Researcher: How does an antibody grip a surface made mostly of strands, where greasy side chains lie among charges and backbone groups that need polar partners? The target is a putative acetyltransferase from Eubacteriales.

Target: MGKGYGRALLQAVVDKLAGMGCRDILLWVLAENERAKRFYEKNGFAESGAYLDDNIGGKALKEVQYVRHVE

Starting Fv: VH: QVQLVQSGGEVKKPGASVKVSCKASGYTLSYGFISWVRQAPGQGLEWMGWIDVFNGRTKYAQKVQGRVSMTIDTHTSTANMELRSLRSDDTAVYYCAKNVVYYSDDGKYAYQEVWGQGTTVTVSS VL: DVVMTQSPLSLPVTLGQPASISCRSSQSLLDSNGYTYLSWFQQRPGQSPRRLIYKVSNRDSGVPDRFSGSGSGTDFTLKISRVEAEDVGVYYCMQRSHGPPTFGGGTKVEIK

In silico complex, binder last:
Amino acid sequence: MGKGYGRALLQAVVDKLAGMGCRDILLWVLAENERAKRFYEKNGFAESGAYLDDNIGGKALKEVQYVRHVE
Amino acid sequence: QVQLVQSGGEVKKPGASVKVSCKASGYTLSYGFISWVRQAPGQGLEWMGWIDVFNGRTKYAQKVQGRVSMTIDTHTSTANMELRSLRSDDTAVYYCAKNVVYYSDDGKYAYQEVWGQGTTVTVSS
Amino acid sequence: DVVMTQSPLSLPVTLGQPASISCRSSQSLLDSNGYTYLSWFQQRPGQSPRRLIYKVSNRDSGVPDRFSGSGSGTDFTLKISRVEAEDVGVYYCMQRSHGPPTFGGGTKVEIK
């Protein structure tokens, strides 16, 4: 979050999708990626309650869905 | 208000199928899971599965794997669960549930889980 | 599957007094990312379940602050600081830290 460029890009994407009529914007985050999770939470996203719990190559990969509602 | 409204109760014979619908009212289904949970008479809660509203991916409880199908109709905002090859031990109240994310007074998101009213399925000969 | 064991099975309580319900899991609910997905539900007589608590200690919107959750690892507690008449019902814990999601057997709360 140090430079704000990521936030500006994210807001531009959100604004474009909202302009296209999208009212719920979704993304998936690796559960272990705390930096990304904090970034999205600071930018109006919340956990939706949906998750994926994959077991690929003997390694568990868990993803958490985030949602931001726009009017 | 966000509500989940389920289809009416049904009486079925062993070997038949049942389809329970769960219609979202007050919002459009666009994120998260619809989860299905059942409760046999006098018993506790048993998870049956979930469906991802956005992409249709499902996961089913092992006990019902192969007999259950869960779908979403996004046009009507309706989740459906079909249980086939019914047995007497499938007699239960079937619930749908969904986590709802909304804006709280303090400017942060808050959570509330919404449950349907339940659908009684009775399987008897 | 993770077995969730609740105690007591039946809990007679006095109005205005505290109540405490225990939930124990057969394995730790702390996942590899440091999260614990333990929830508490209330089912009043004749009603659908209602989530009270998610992720151990967070109240759902609209849940009174007399309900609190705590615990870690395998041991979890739901507390009602001052029982009210409307708190009668069956309480369930549930985990989704490990697949599949599993519920406890329930604790019936009654006013004595």

Modeller: Every structure and binding outcome here is a computer prediction, not a measurement. H: and L: mark the antibody's heavy and light chains, each numbered sequentially; unprefixed residues belong to the target.

Researcher: The first round changes F to N at position H:33, F to W at H:54 and Y to Q at L:35. What do the original rings touch?

Modeller: H:F33 lies against A50 and Y51, H:F54 against L26, and L:Y35 hydrogen-bonds to E34 and K37. Computed binding goes down. No reliable pose emerges, though replacing two rings with amides plausibly costs packing.

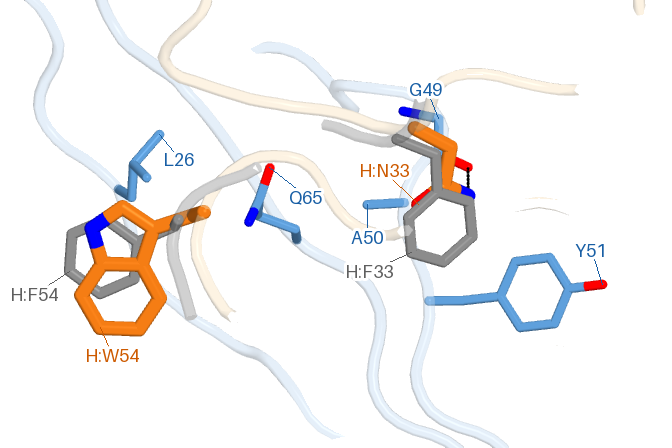
F to N at H:33 and F to W at H:54 near L26, A50 and Y51, with old side chains gray, new ones orange and target residues blue. Here and below, any dashes link polar atoms that lie close in one sampled model; a bond that most other predictions lack is treated as absent in the text.

Researcher: What about D to N at H:52 with N to V at L:33?

Modeller: H:D52 grazes W28 and Q65, while L:N33 rests on A31 and E32. Computed binding holds about level. H:N52 remains marginal and L:V33 shifts toward E34, seemingly trading like for like.

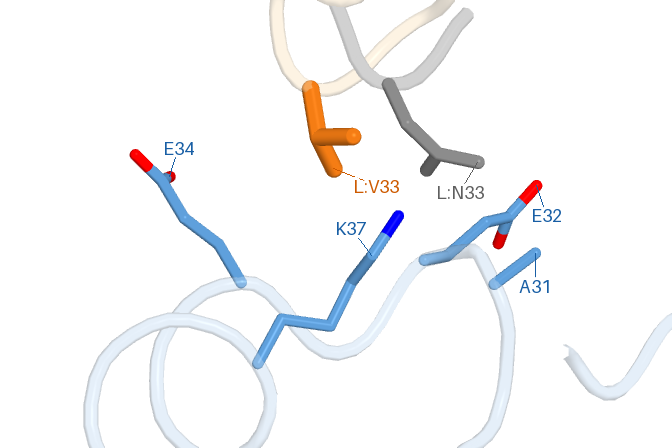
N to V at L:33 near A31, E32 and E34, with the old binder overlaid on the new pose.

Researcher: And S to H at H:30, F to M at H:33 and Y to H at L:37?

Modeller: H:S30 hydrogen-bonds to D24, H:F33 covers A50 and Y51, and L:Y37 brushes E47 and K62. This is expected to be a weaker binder. Its pose is uncertain, but flexible methionine may replace a flat ring poorly.

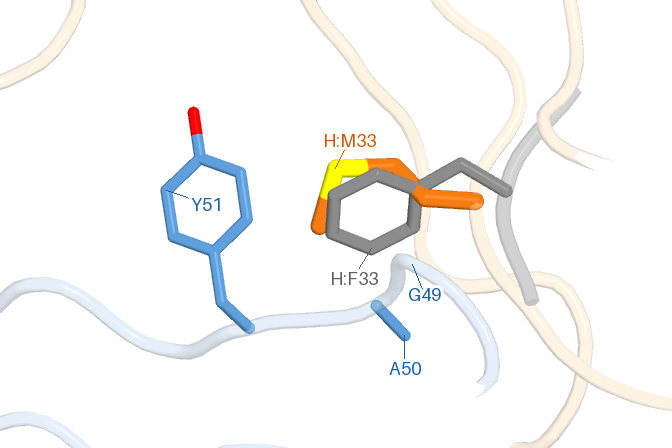
F to M at H:33 beside G49, A50 and Y51.

Researcher: Take G to V at H:32, R to K at H:57 and Y to N at L:37.

Modeller: The H:G32 backbone bonds to Q65, H:R57 touches L52 and pairs with D54, and L:Y37 makes glancing contact. Computed binding falls sharply. Without a dependable pose, I can only suspect that valine crowds the glycine's close approach.

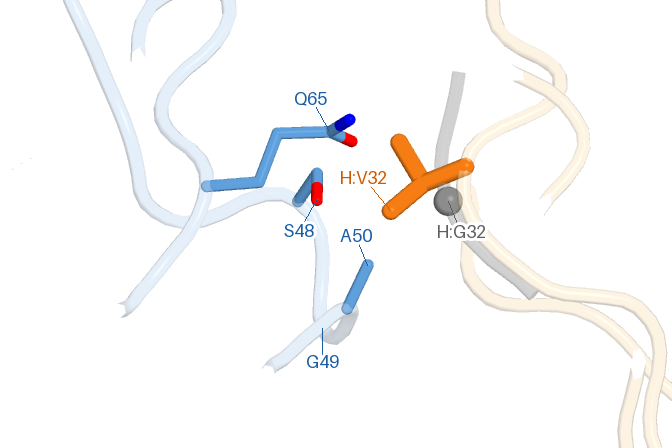
G to V at H:32, overlaid on the earlier pose near A50 and Q65.

Researcher: How about S to H at H:30 with G to D at H:32?

Modeller: The originals hydrogen-bond to D24 and Q65, respectively. A much weaker binder is expected. No pose is convincing; both side chains grow, perhaps where room is scarce.

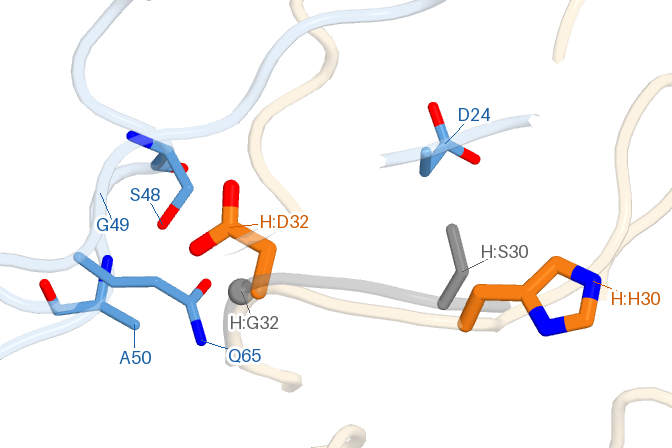
S to H at H:30 and G to D at H:32, overlaid on the earlier pose near D24 and Q65.

Researcher: Now D to E at H:52 and R to K at H:57?

Modeller: The aspartate hardly reaches W28 and Q65; the arginine contacts L52 and D54. Computed binding goes up, making this the best design so far. H:E52 packs against W28 and bonds to Q65, while H:K57 keeps L52 but loses the salt bridge. Glutamate's extra reach probably helps, though neither substitution is isolated.

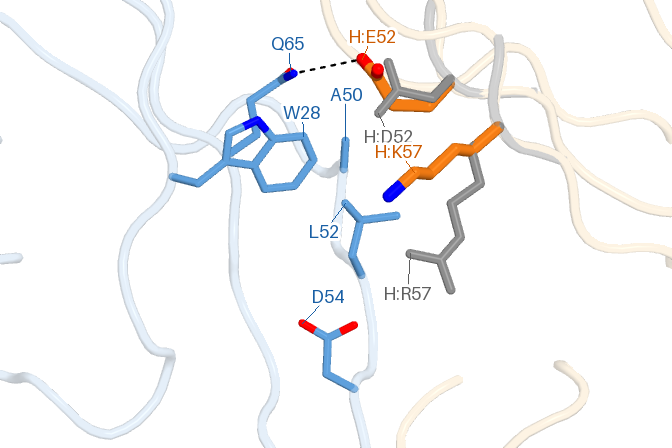
D to E at H:52 and R to K at H:57 among W28, L52, D54 and Q65.

Researcher: From there, V to A at H:101 and Y to L at L:35?

Modeller: H:V101 skims A46, E47, S48 and V67, and L:Y35 bonds to E34. Computed binding drops steeply, leaving no trustworthy pose. Losing the tyrosine hydroxyl or the valine's bulk could be responsible.

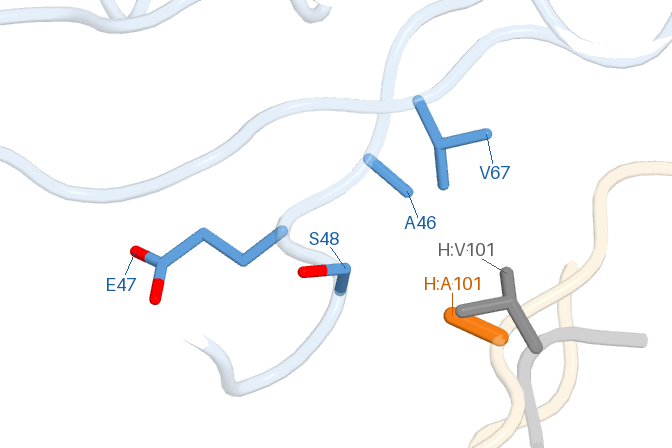
V to A at H:101, overlaid on the earlier pose near A46, S48 and V67.

Researcher: What of Y to V at H:109, Y to S at H:111 and K to S at L:55?

Modeller: H:Y109 covers G44 through A46, bonding to the G44 backbone. H:Y111 bonds to the backbone of E47, which L:K55 just reaches. The variant is expected to be a far weaker binder. Its placement is unresolved, but shorter side chains presumably cannot reach that backbone.

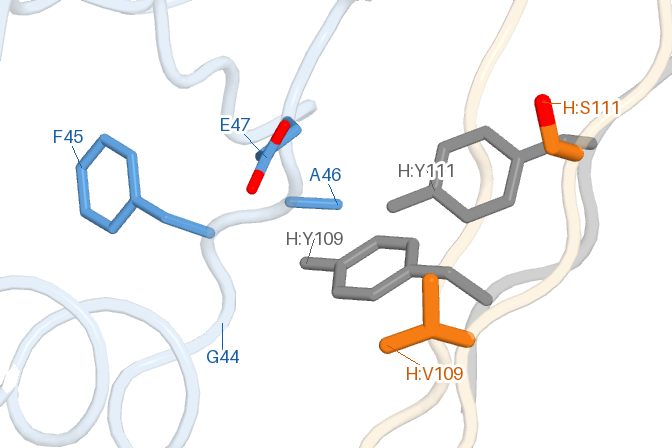
Y to V at H:109 and Y to S at H:111, overlaid on the earlier pose along G44 to E47.

Researcher: Consider Y to W at H:103, N to S at L:33 and P to F at L:101.

Modeller: H:Y103 leans on H69, L:N33 on A31 and E32, and L:P101 scarcely meets Y51. A stronger binder is expected, so all three carry forward. H:W103 spans V67, R68 and H69, L:S33 keeps A31, and L:F101 and L:Y37 pack against Y51. L:Y35 switches from E34 to E47. The larger rings likely bury more surface, but the credit is shared.

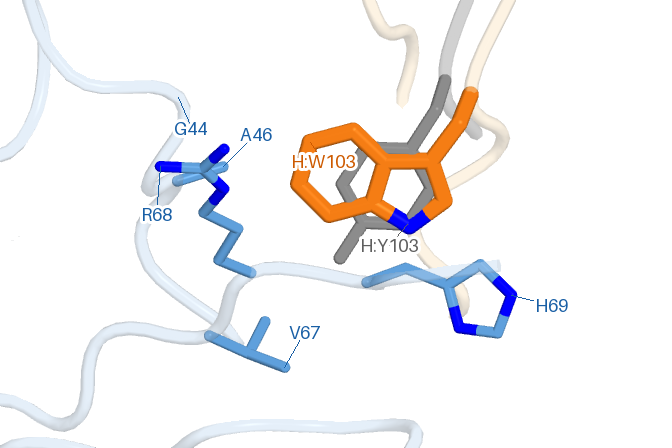
Y to W at H:103 against V67, R68 and H69.

Researcher: Then F to S at H:33 with Y to P at H:109?

Modeller: These rings sit on A50 and Y51, and on A46, respectively. Computed binding goes down. Proline retains A46, but serine only grazes A50, and L:Y35 loses its bonds to K37 and E47. Uncovering Y51 probably contributes.

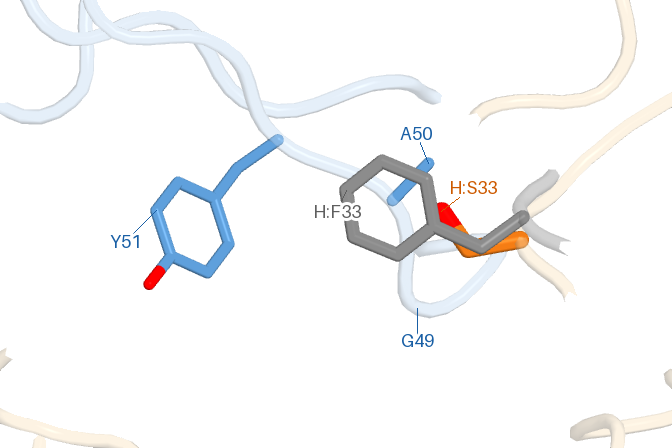
F to S at H:33 beside A50 and Y51.

Researcher: And E to L at H:52 with F to N at H:54?

Modeller: H:E52 contacts W28 and bonds to Q65; H:F54 rests on L26. Computed binding rises, and this becomes the best design so far. H:L52 packs against the target's W28 and L52, while H:N54 keeps L26 and takes over the Q65 bond. The pair appears to divide the work, with leucine on the greasy patch and an amide meeting an amide.

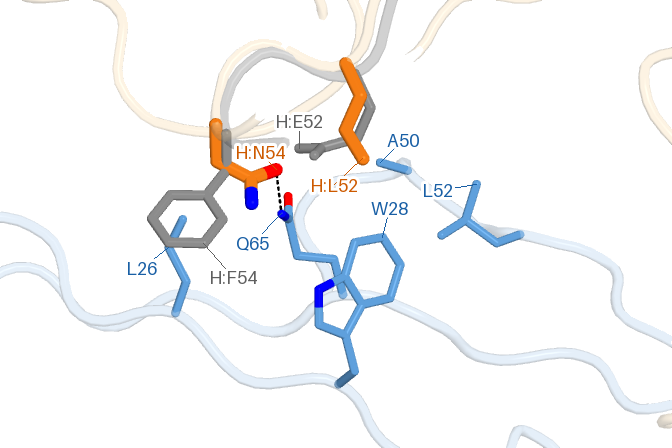
E to L at H:52 and F to N at H:54 among L26, W28, L52 and Q65.

Researcher: What follows from K to R at H:57 and F to D at L:101?

Modeller: H:K57 lies against L52, and L:F101 against Y51. The result is expected to be a weaker binder. Arginine restores the D54 salt bridge and aspartate hydrogen-bonds to Y51, but these apparently fail to repay the lost ring packing.

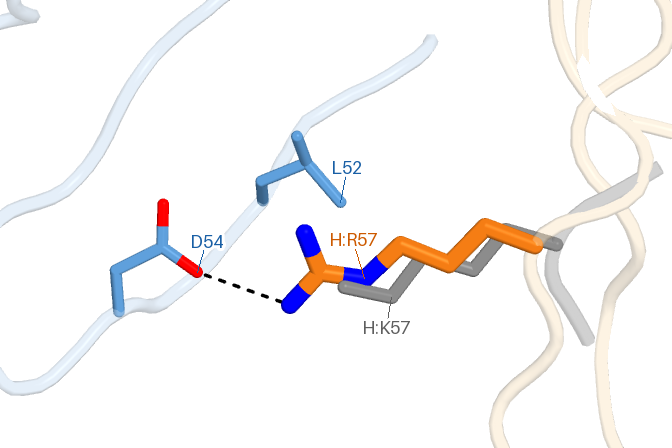
K to R at H:57 near L52 and D54.

Researcher: Suppose N to F at H:99, Y to L at H:109 and S to P at L:97.

Modeller: H:N99 bonds to the S48 backbone, H:Y109 touches A46, and L:S97 brushes Y51. Computed binding goes far down. H:F99 merely skims S48 and G49, H:L109 has no lasting contact, and L:P97 grazes K62. Phenylalanine's side chain cannot hydrogen-bond, which may explain part of the loss.

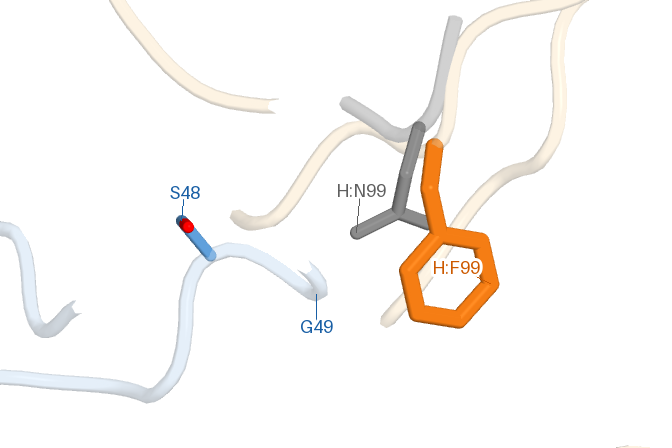
N to F at H:99 beside S48 and G49.

Researcher: How do S to V at H:30 and L to G at H:52 fare?

Modeller: H:S30 bonds to D24, and H:L52 covers W28 and L52. Expect a much weaker binder. Valine only brushes D24 and L26, and glycine holds nothing steadily, so a polar anchor and hydrophobic packing seem to go together.

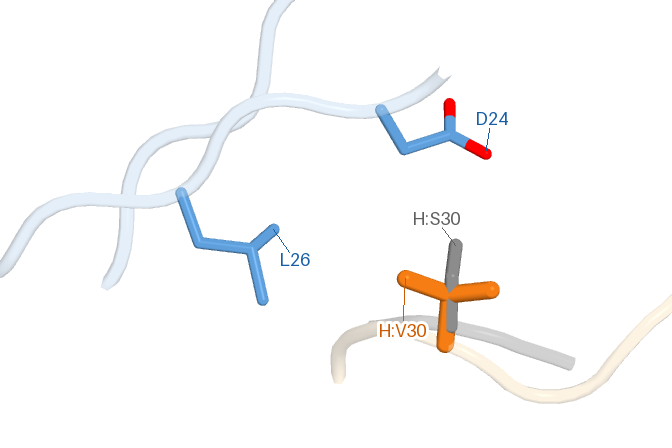
S to V at H:30 near D24 and L26.

Researcher: And L to Y at H:52, S to R at L:33 and R to K at L:96?

Modeller: H:L52 sits on W28 and L52, L:S33 on A31, and the L:R96 backbone bonds to Y51. Computed binding plunges. With no credible pose, crowding by tyrosine or arginine is only a guess.

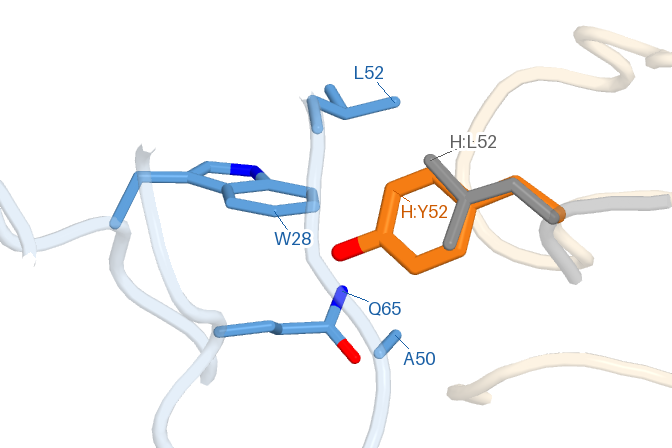
L to Y at H:52, overlaid on the earlier pose near W28, L52 and Q65.

Researcher: What about G to P at H:32 with Y to I at H:109?

Modeller: H:G32 bonds to Q65 through its backbone, and H:Y109 touches A46. A far weaker binder is expected. The pose is unsettled, but proline lacks a backbone NH and may distort the loop.

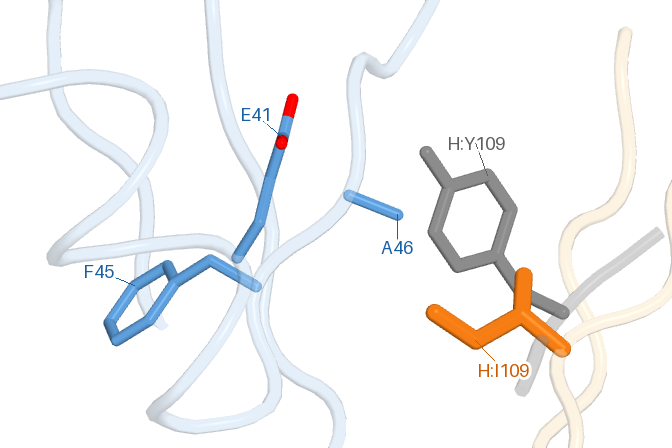
Y to I at H:109 near E41, F45 and A46.

Researcher: Which design comes out best overall?

Modeller: The one from round eleven, carrying H:L52, H:N54, H:K57, H:W103, L:S33 and L:F101. It is expected to be a much stronger binder than the start, with moderate confidence in its interface.

Its sequences: VH: QVQLVQSGGEVKKPGASVKVSCKASGYTLSYGFISWVRQAPGQGLEWMGWILVNNGKTKYAQKVQGRVSMTIDTHTSTANMELRSLRSDDTAVYYCAKNVVYWSDDGKYAYQEVWGQGTTVTVSS VL: DVVMTQSPLSLPVTLGQPASISCRSSQSLLDSSGYTYLSWFQQRPGQSPRRLIYKVSNRDSGVPDRFSGSGSGTDFTLKISRVEAEDVGVYYCMQRSHGPFTFGGGTKVEIK

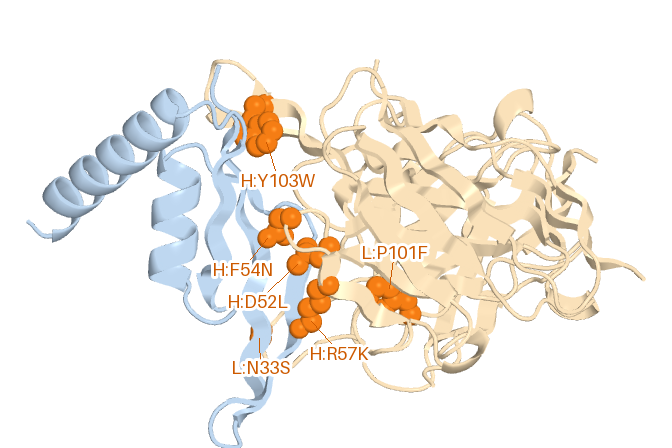
The final complex, with the target pale blue, the binder pale orange and changed side chains as orange spheres.

Researcher: So what does this target want?

Modeller: The predictions favor rings at H:33 and L:101 around Y51, tryptophan at H:103 over V67 to H69, and leucine at H:52 on W28 and L52. They favor compact polar partners: H:S30 for D24, H:N54 for Q65 and H:N99 for the S48 backbone. Glycine stays at H:32, tyrosines at L:35, L:37, H:109 and H:111, and L:D31 pairs with K62.

Since substitutions always come in groups, individual preferences are inferences. Still, the predictions argue against enlarging H:32, shrinking those rings, putting glycine or tyrosine at H:52, or giving up aromatic packing for added charge.